# Editing a minibinder against a DUF7668 domain-containing protein

The target is a DUF7668 domain-containing protein from Bacillales.

Target sequence: MKEKDEILALLIPLVEDLVSGKLELIKETGRSGPYTVEELKEQLDDYGGTLTASPEIDYKNLDLYEIDDEPEWVMEYELWVDGEKSDLTLTCTVRLTDQEKSIAIDSIHVL

Starting binder: MPERFVVRLYQDIFGRYYIYLPRGKALYLKESELGKGKLIYKTKQYEIYYDEKEKEYILVVLRKLKKVNQ

Predicted structure:
């Protein structure tokens, strides 16, 4: 799916910024969704361990959902913690229009 | 009109509390989310809150999403 490549191009930098702890950048670029910086940190800290880099091939395992008649997709992606894939799940909405290619966090939660 | 469901709270063998989502996934709740009369979880698809009056967890289906074929 052509849109999947565009979605991955948005998801991968977001996950890398989460792993690197760049929470203020995520907020400032409009990707934090409903979370303050403090709330993002709390969600991650409450899980325990340390977020670690996702293998590039693993991003193909995301769950992707389309919203009828909208240029929006919802995705669920399991983050890696202490070098292992975890049940701590990043849920995001992506918009792909001529004017906007954007991603925002909906939730970080164990699923 | 959004569909609304009273949902049951379960506990696993490790003592973690969870709610089933319609797609068969389990939403695990933090201790701070138990028994609160506020929004516990919200995505484009679902909203979950605790109804303090009825002492029940309520799941609201906001949108039905279609999984993309892989």
């Amino acid at each position: 799916m052509k849109e999947k490549d565009e979605i991955l191009a948005l998801l991968i930098p977001l996950v890398e910024d989460l792993v690197s702890g760049k929470l203020e950048l995520i907020k400032e670029t409009g990707r934090s969704g409903p979370y303050t910086v403090e709330e993002l940190k709390e969600q991650l800290d409450d899980y325990g361990g340390t977020l670690t880099a996702s293998p590039e091939i693993d991003y193909k395992n995301l769950d992707l959902y389309e919203i009828d008649d909208e240029p929006e997709w919802v995705m669920e992606y399991e983050l890696w913690v202490d070098g292992e894939k975890s049940d701590l799940t990043l849920t995001c909405t992506v918009r792909l229009t001529d004017q906007e290619k954007s991603i925002a966090i909906d939730s970080i939660h164990v699923l | 009109m959004p569909e609304r469901f009273v949902v049951r709270l379960y506990q696993d063998i490790f003592g973690r509390y969870y709610i089933y989502l319609p797609r068969g996934k389990a939403l695990y709740l933090k201790e701070s989310e138990l028994g609160k009369g506020k929004l516990i979880y919200k995505t484009k698809q679902y909203e979950i809150y605790y109804d303090e009056k009825e002492k029940e967890y309520i799941l609201v289906v906001l949108r039905k999403l279609k999984k993309v074929n892989q």

All structures and binding effects here are computed predictions, not measurements.

## The target's sheet face and acidic patch

The first variant is L29H+K44N. Binder L29 has no lasting contact, while K44 rests on target V74 and T93. This form is predicted to perform worse than the starting parent sequence. No reliable complex emerges; losing the long lysine side chain is a plausible cause.

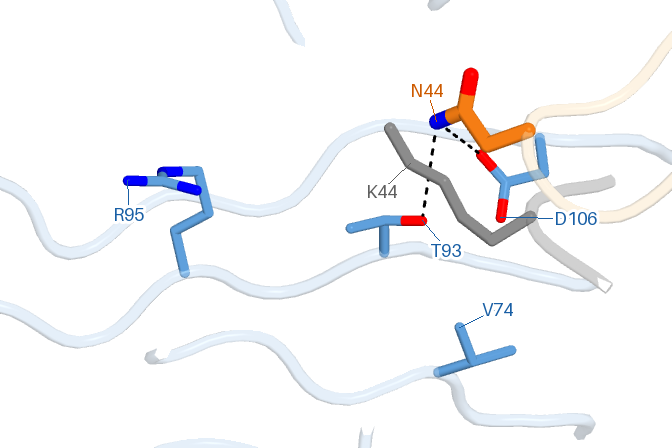
Binder K44N near target V74, T93 and D106, with the old side chain gray, the new one orange and target residues blue. In every panel, a dashed line is a polar contact in that particular model; some don't hold up in repeat predictions, and the text doesn't count them.

K25Y+T43M replaces a lysine salt-bridged to target D63 and E76, and a threonine lying against target T91 and D106. Interaction is expected to be disfavoured. The binder's placement becomes uncertain, perhaps through lost charge pairing or methionine's extra length.

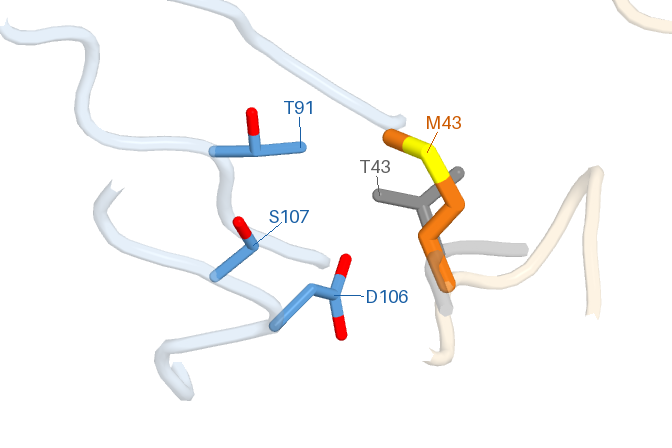
Binder T43M near target T91, D106 and S107.

In R23Y+Y41T, the old arginine leans on and hydrogen-bonds to target Y65 and pairs with target E76; the old tyrosine contacts target H109. This variant wins on predicted affinity and becomes the parent sequence. Binder Y23 lies against target Y65 and E76, hydrogen-bonding to the latter, while T41 only grazes target H109. The new ring may outweigh contacts lost at binder positions 30, 33 and 41.

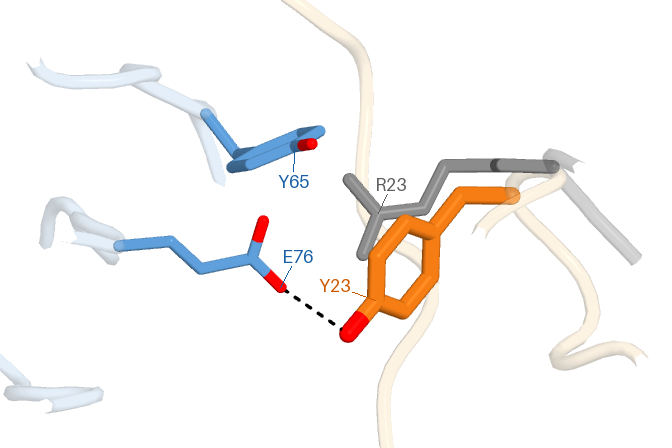
Binder R23Y with target Y65 and E76.

V60A+Q70I changes a valine without steady target contact and the terminal glutamine, which hydrogen-bonds to the target's L62 backbone. The variant probably binds worse, as modelled. Binder I70 bonds to target K4 through its backbone, but its side chain cannot replace the glutamine's amide. A60 stays off the interface, though it could affect the fold.

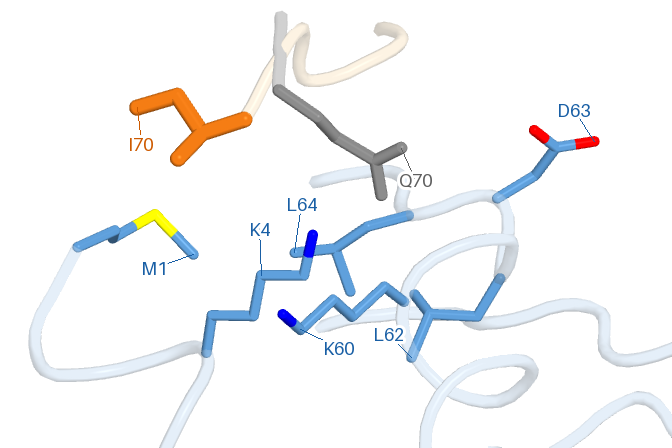
Binder Q70I near target K4 and L62.

A26F+K67M alters an alanine brushing target V110 and L111, and a lysine that lies along target Y65 and salt-bridges target D63. Think of it as a large predicted downgrade to binding. No dependable docking results, possibly because the ring crowds the interface or methionine cannot pair with the acid.

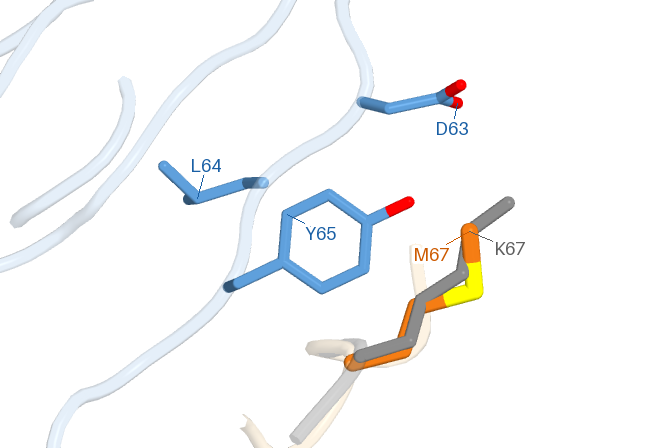
Binder K67M with target D63, L64 and Y65.

R16V+K25G+R63I edits salt-bridging residues: binder R16 pairs with target D87, K25 with target D63 and E76, and R63 with target E72. This form is predicted to perform far worse than the parent sequence. Its bound arrangement is unresolved; stripping positive charge opposite an acidic surface is the likely problem.

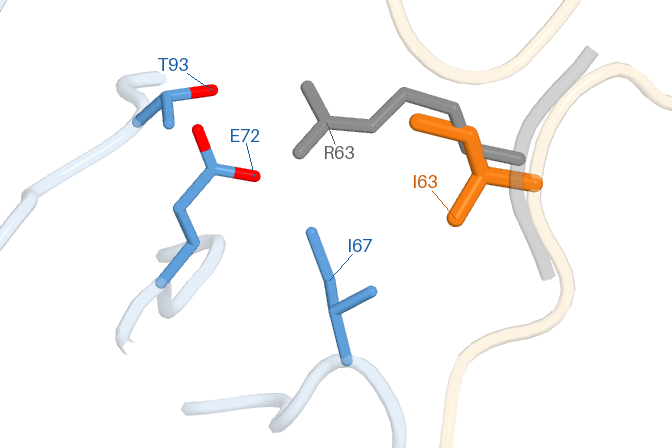
Binder R63I near target I67, E72 and T93.

## The target's C-terminal strand and the surface around Y65

A26Q+L27V changes that lightly touching alanine and its neighbour, which sits against target H109 and L111. Interaction is expected to be disfavoured. Both new residues contact target L111, but V27 misses H109, suggesting that leucine's reach matters.

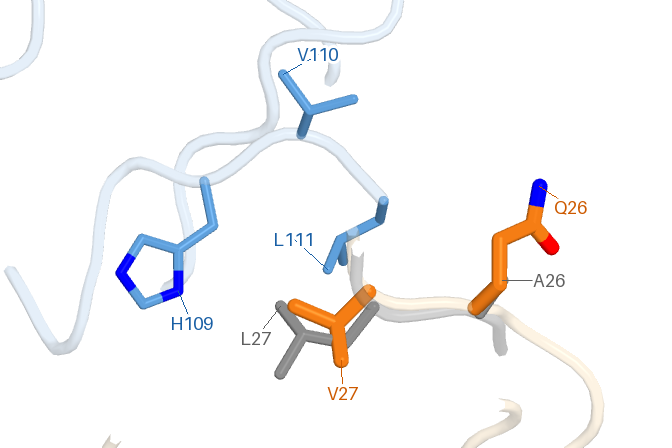
Binder A26Q+L27V with target H109, V110 and L111.

Next is Y23V+R63E+L65M. Binder Y23 contacts target Y65 and E76, R63 meets target I67 and E72, and L65 covers target Y65, I67 and V74. The variant loses on predicted affinity. Methionine keeps leucine's partners, but V23 and E63 hardly reach the target. The missing ring and reversed charge are therefore the likelier causes.

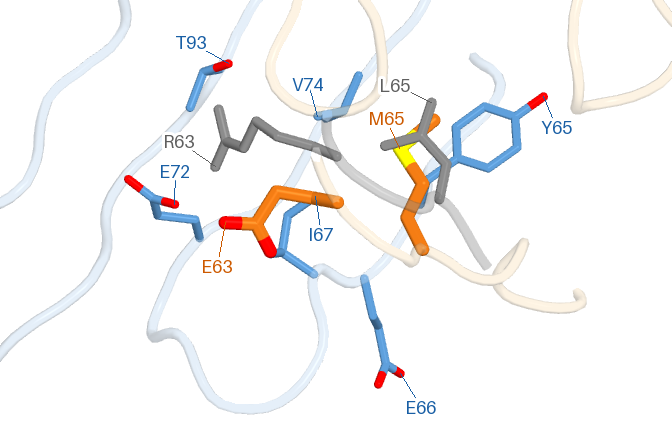
Binder R63E+L65M near target Y65, I67, E72 and V74.

R16K+K25R+Y28E swaps the basic residues paired with target D87, D63 and E76, plus a tyrosine that rests on target V110 and L111 and shares a backbone hydrogen bond with V110. The modelled variant probably binds far worse. It has no trustworthy placement. With the positive charges preserved, trading a ring for an acid is suspect, although arginine may also fit poorly.

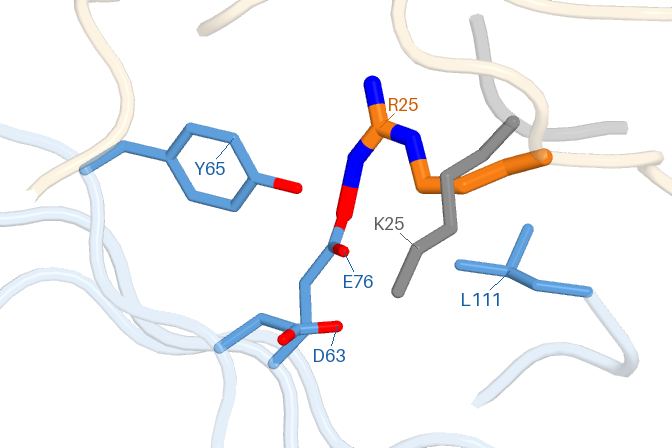
Binder K25R near target D63, Y65 and E76.

G35K+T41Y edits a loop glycine with no steady contact and the threonine grazing target H109. Think of it as a predicted upgrade to binding, and the new parent sequence. The restored Y41 lies against target S107 and H109 and hydrogen-bonds to S107, while binder E33 regains its bond to target H109. K35 finds no partner, so the tyrosine probably contributes more, which suggests R23Y earlier succeeded despite Y41T.

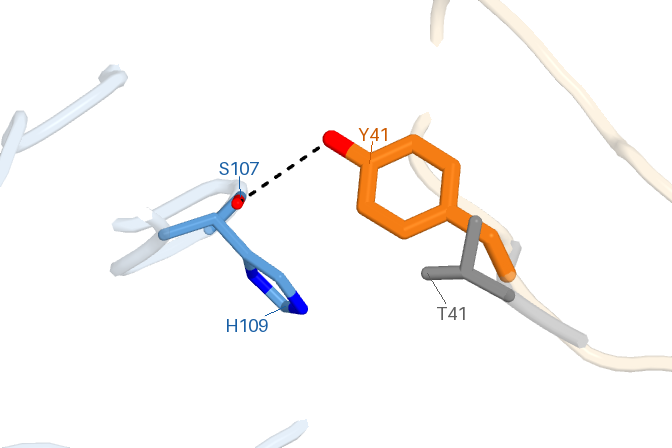
Binder T41Y with target S107 and H109.

## The binder's tail and neighbouring loops

T43S+Q70I changes the threonine touching target D106 and the glutamine bonded to the target's L62 backbone. This form is predicted to perform far worse than the parent sequence. S43 loses steady contact and I70 merely leans on target K4, so both the threonine's methyl and the glutamine's amide may matter.

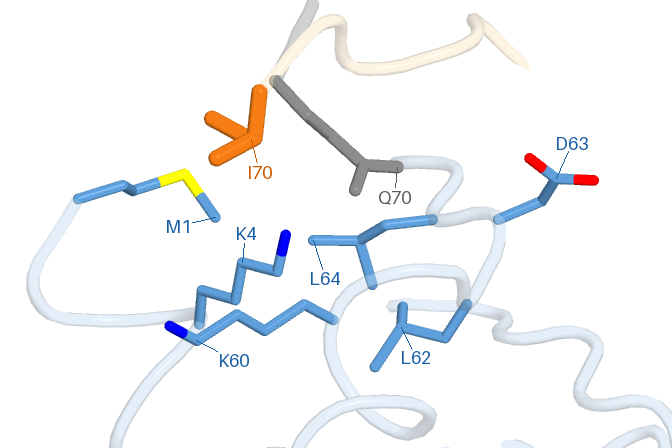
Binder Q70I beside target K4, K60 and L62.

In R8V+F14E+L65S, only the leucine has steady target partners, Y65 and V74. Interaction is expected to be favoured, and all three edits join the parent sequence. S65 now touches target I67, as does binder K44, while Y41 reaches target L111 and T43 reaches target T91. Binder R16 loses its salt bridge and Y41 its hydrogen bond. The smaller serine may let the interface resettle, but V8 and E14, still without contacts, could act indirectly.

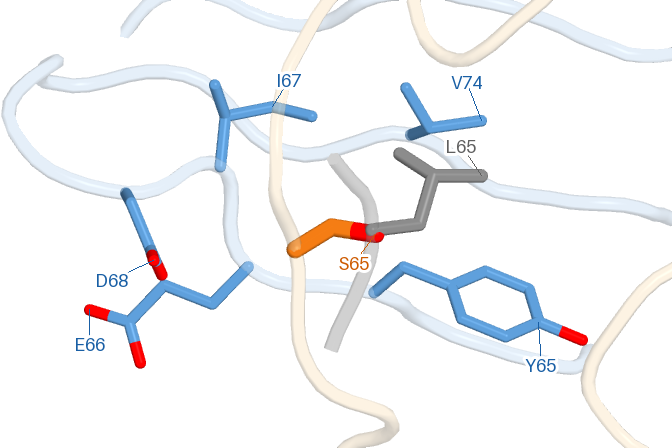
Binder L65S near target Y65, I67 and V74.

E33S+S65N replaces the glutamate hydrogen-bonded to target H109 and the serine against target I67. The variant loses heavily on predicted affinity. N65 adds contact with target Y65, but S33 has no partner, and the contacts just gained by binder Y41, T43 and K44 disappear. Serine is probably too short to reach the histidine.

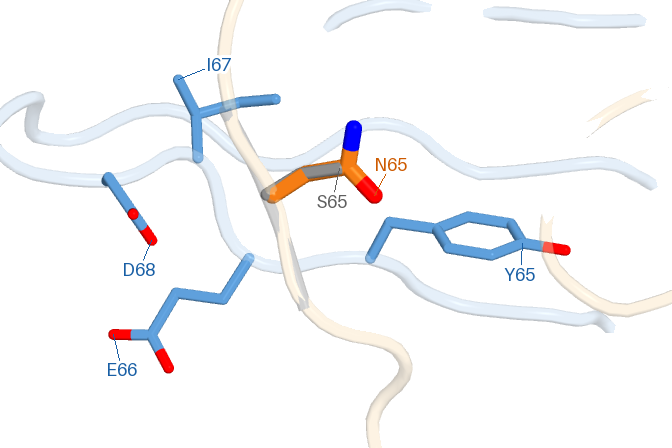
Binder S65N with target Y65, E66, I67 and D68.

Y23L+Q45Y edits residues that both rest on target Y65, with Q45 also touching target V74. By prediction, the variant probably binds far worse. L23 keeps its partner, whereas Y45 holds only target V74. A poorer fit around the target's tyrosine is plausible, though the contacts hardly explain so large a drop.

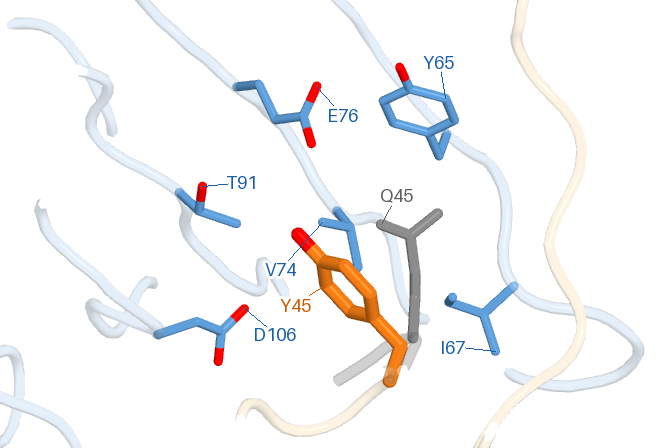
Binder Q45Y near target Y65, I67 and V74.

K30H+E33N+Q70V changes a lysine skimming target D46, the glutamate bonded to target H109, and the glutamine now bonded to target K4 and the L62 backbone. Think of it as a large predicted downgrade to binding. H30 and N33 have no steady partners, and V70 simply touches target K4. The lost hydrogen bonds are the likely cost.

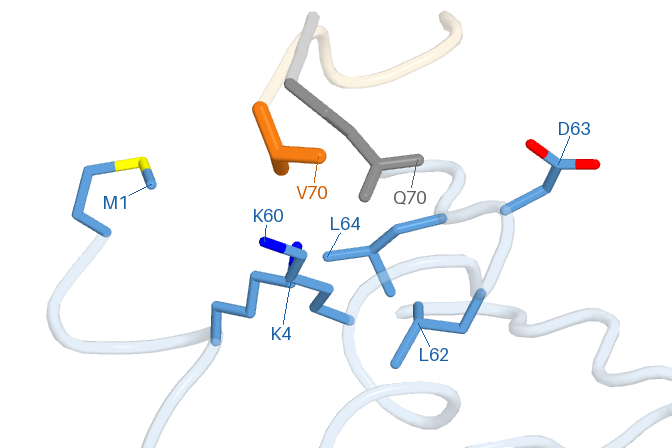
Binder Q70V near target K4 and L62.

In T43N+K64E+S65L, the threonine contacts target T91 and D106, the lysine pairs backbone to backbone with target D68, and the serine touches target I67. This form is predicted to perform far worse than the parent sequence. L65 returns to target Y65 and V74, but N43 and E64 make only glancing contact. Charge repulsion near target E66 and D68 may undo the backbone pairing.

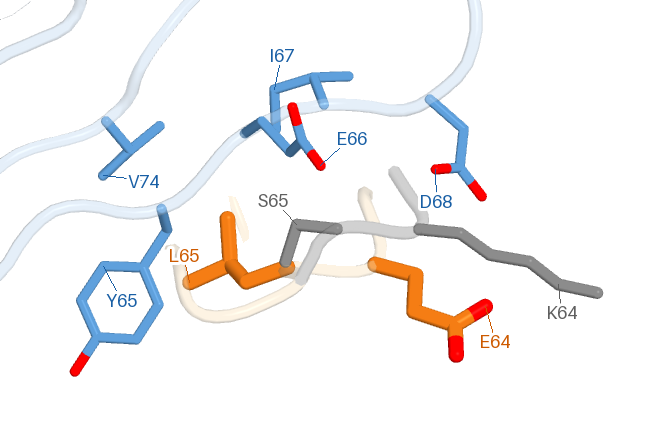
Binder K64E+S65L near target Y65, E66, I67, D68 and V74.

## The two ends of the interface

K30S+Q70I replaces the lysine skimming target D46 and the glutamine bonded to target K4 and L62. Interaction is expected to be strongly disfavoured. S30 has no lasting contact, and I70 meets target K4 without hydrogen bonding. Since the lysine touched so little, the glutamine looks like the greater loss.

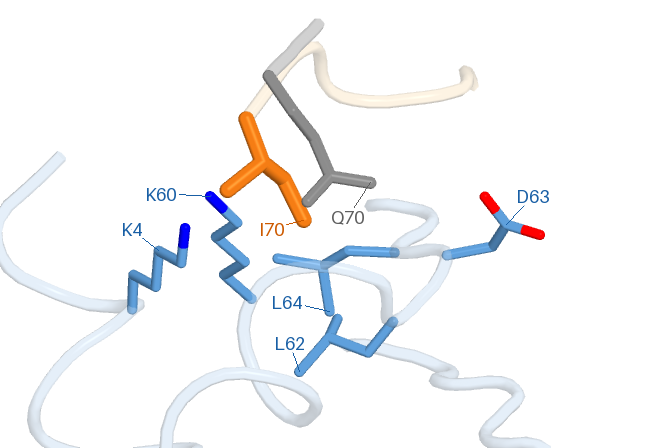
Binder Q70I with target K4, K60 and L62.

R16S+K42I+Q70R edits a now unpaired arginine, a lysine brushing target D106 and S107, and the same hydrogen-bonding glutamine. The variant loses on predicted affinity. S16 and I42 contribute little contact, and R70 only grazes target K4 and K60. Arginine can donate hydrogen bonds, but those lysines may repel it.

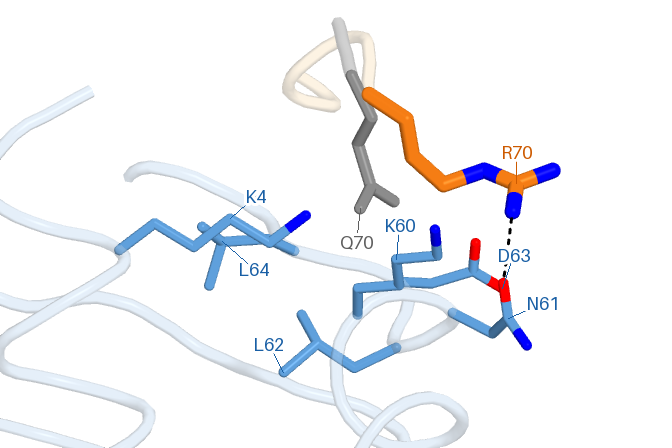
Binder Q70R near target K4, K60 and L62.

K25Q+Y28F changes the lysine bridging target D63 and E76 and the tyrosine on target V110 and L111. The variant probably binds worse, as modelled. Q25 hydrogen-bonds to target Y65 and E76, while F28 keeps its hold on target V110 but loses L111. Neutral hydrogen bonds may be a weak substitute for salt bridges, and the tyrosine's hydroxyl could matter too.

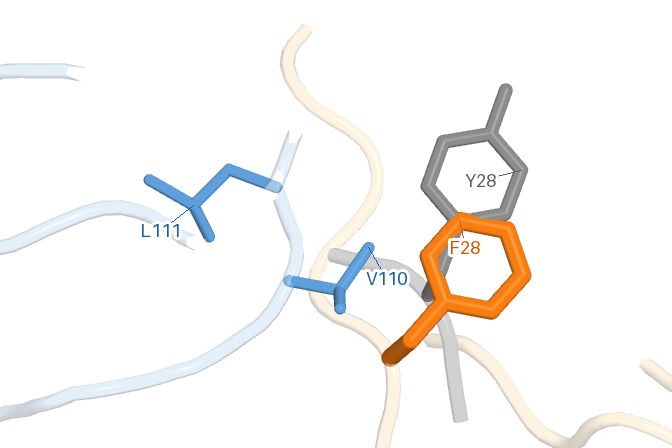
Binder Y28F with target V110 and L111.

## What the target wants from a binder

The best design carries R8V+F14E+R23Y+G35K+L65S and is predicted to bind far better than the start.

Final sequence: MPERFVVVLYQDIEGRYYIYLPYGKALYLKESELKKGKLIYKTKQYEIYYDEKEKEYILVVLRKSKKVNQ

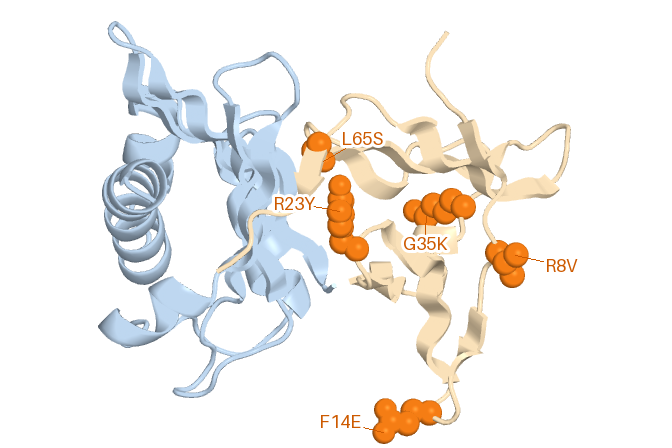
The final complex, with the target pale blue, the binder pale orange and side chains that differ from the start as orange spheres.

The predictions favour backbone pairing along both edges of the site: binder K64, K66 and V68 with target D68, E66 and L64, and binder Y28 with target V110. Between them, they favour lysines at binder positions 25, 44 and 67, facing the target's acidic D63, E72 and E76.

Around target H109 and L111, the preferred binder residues are leucine at 27, tyrosines at 28 and 41, and a hydrogen-bonding glutamate at 33. Binder Y23 and Q45 suit target Y65, threonine at 43 suits target T91 and D106, and a small serine at 65 is accommodated beside target I67. At binder position 70, glutamine's neutral amide is favoured for reaching target K4 and the L62 backbone.

The predictions argue against removing those lysines, placing acids at binder positions 28, 63 or 64, enlarging A26, shortening L27 or E33, and making Q70 hydrophobic or basic. Every variant combines edits, so each single-position preference is an inference, best supported where it recurs, as at binder K25, T43 and Q70.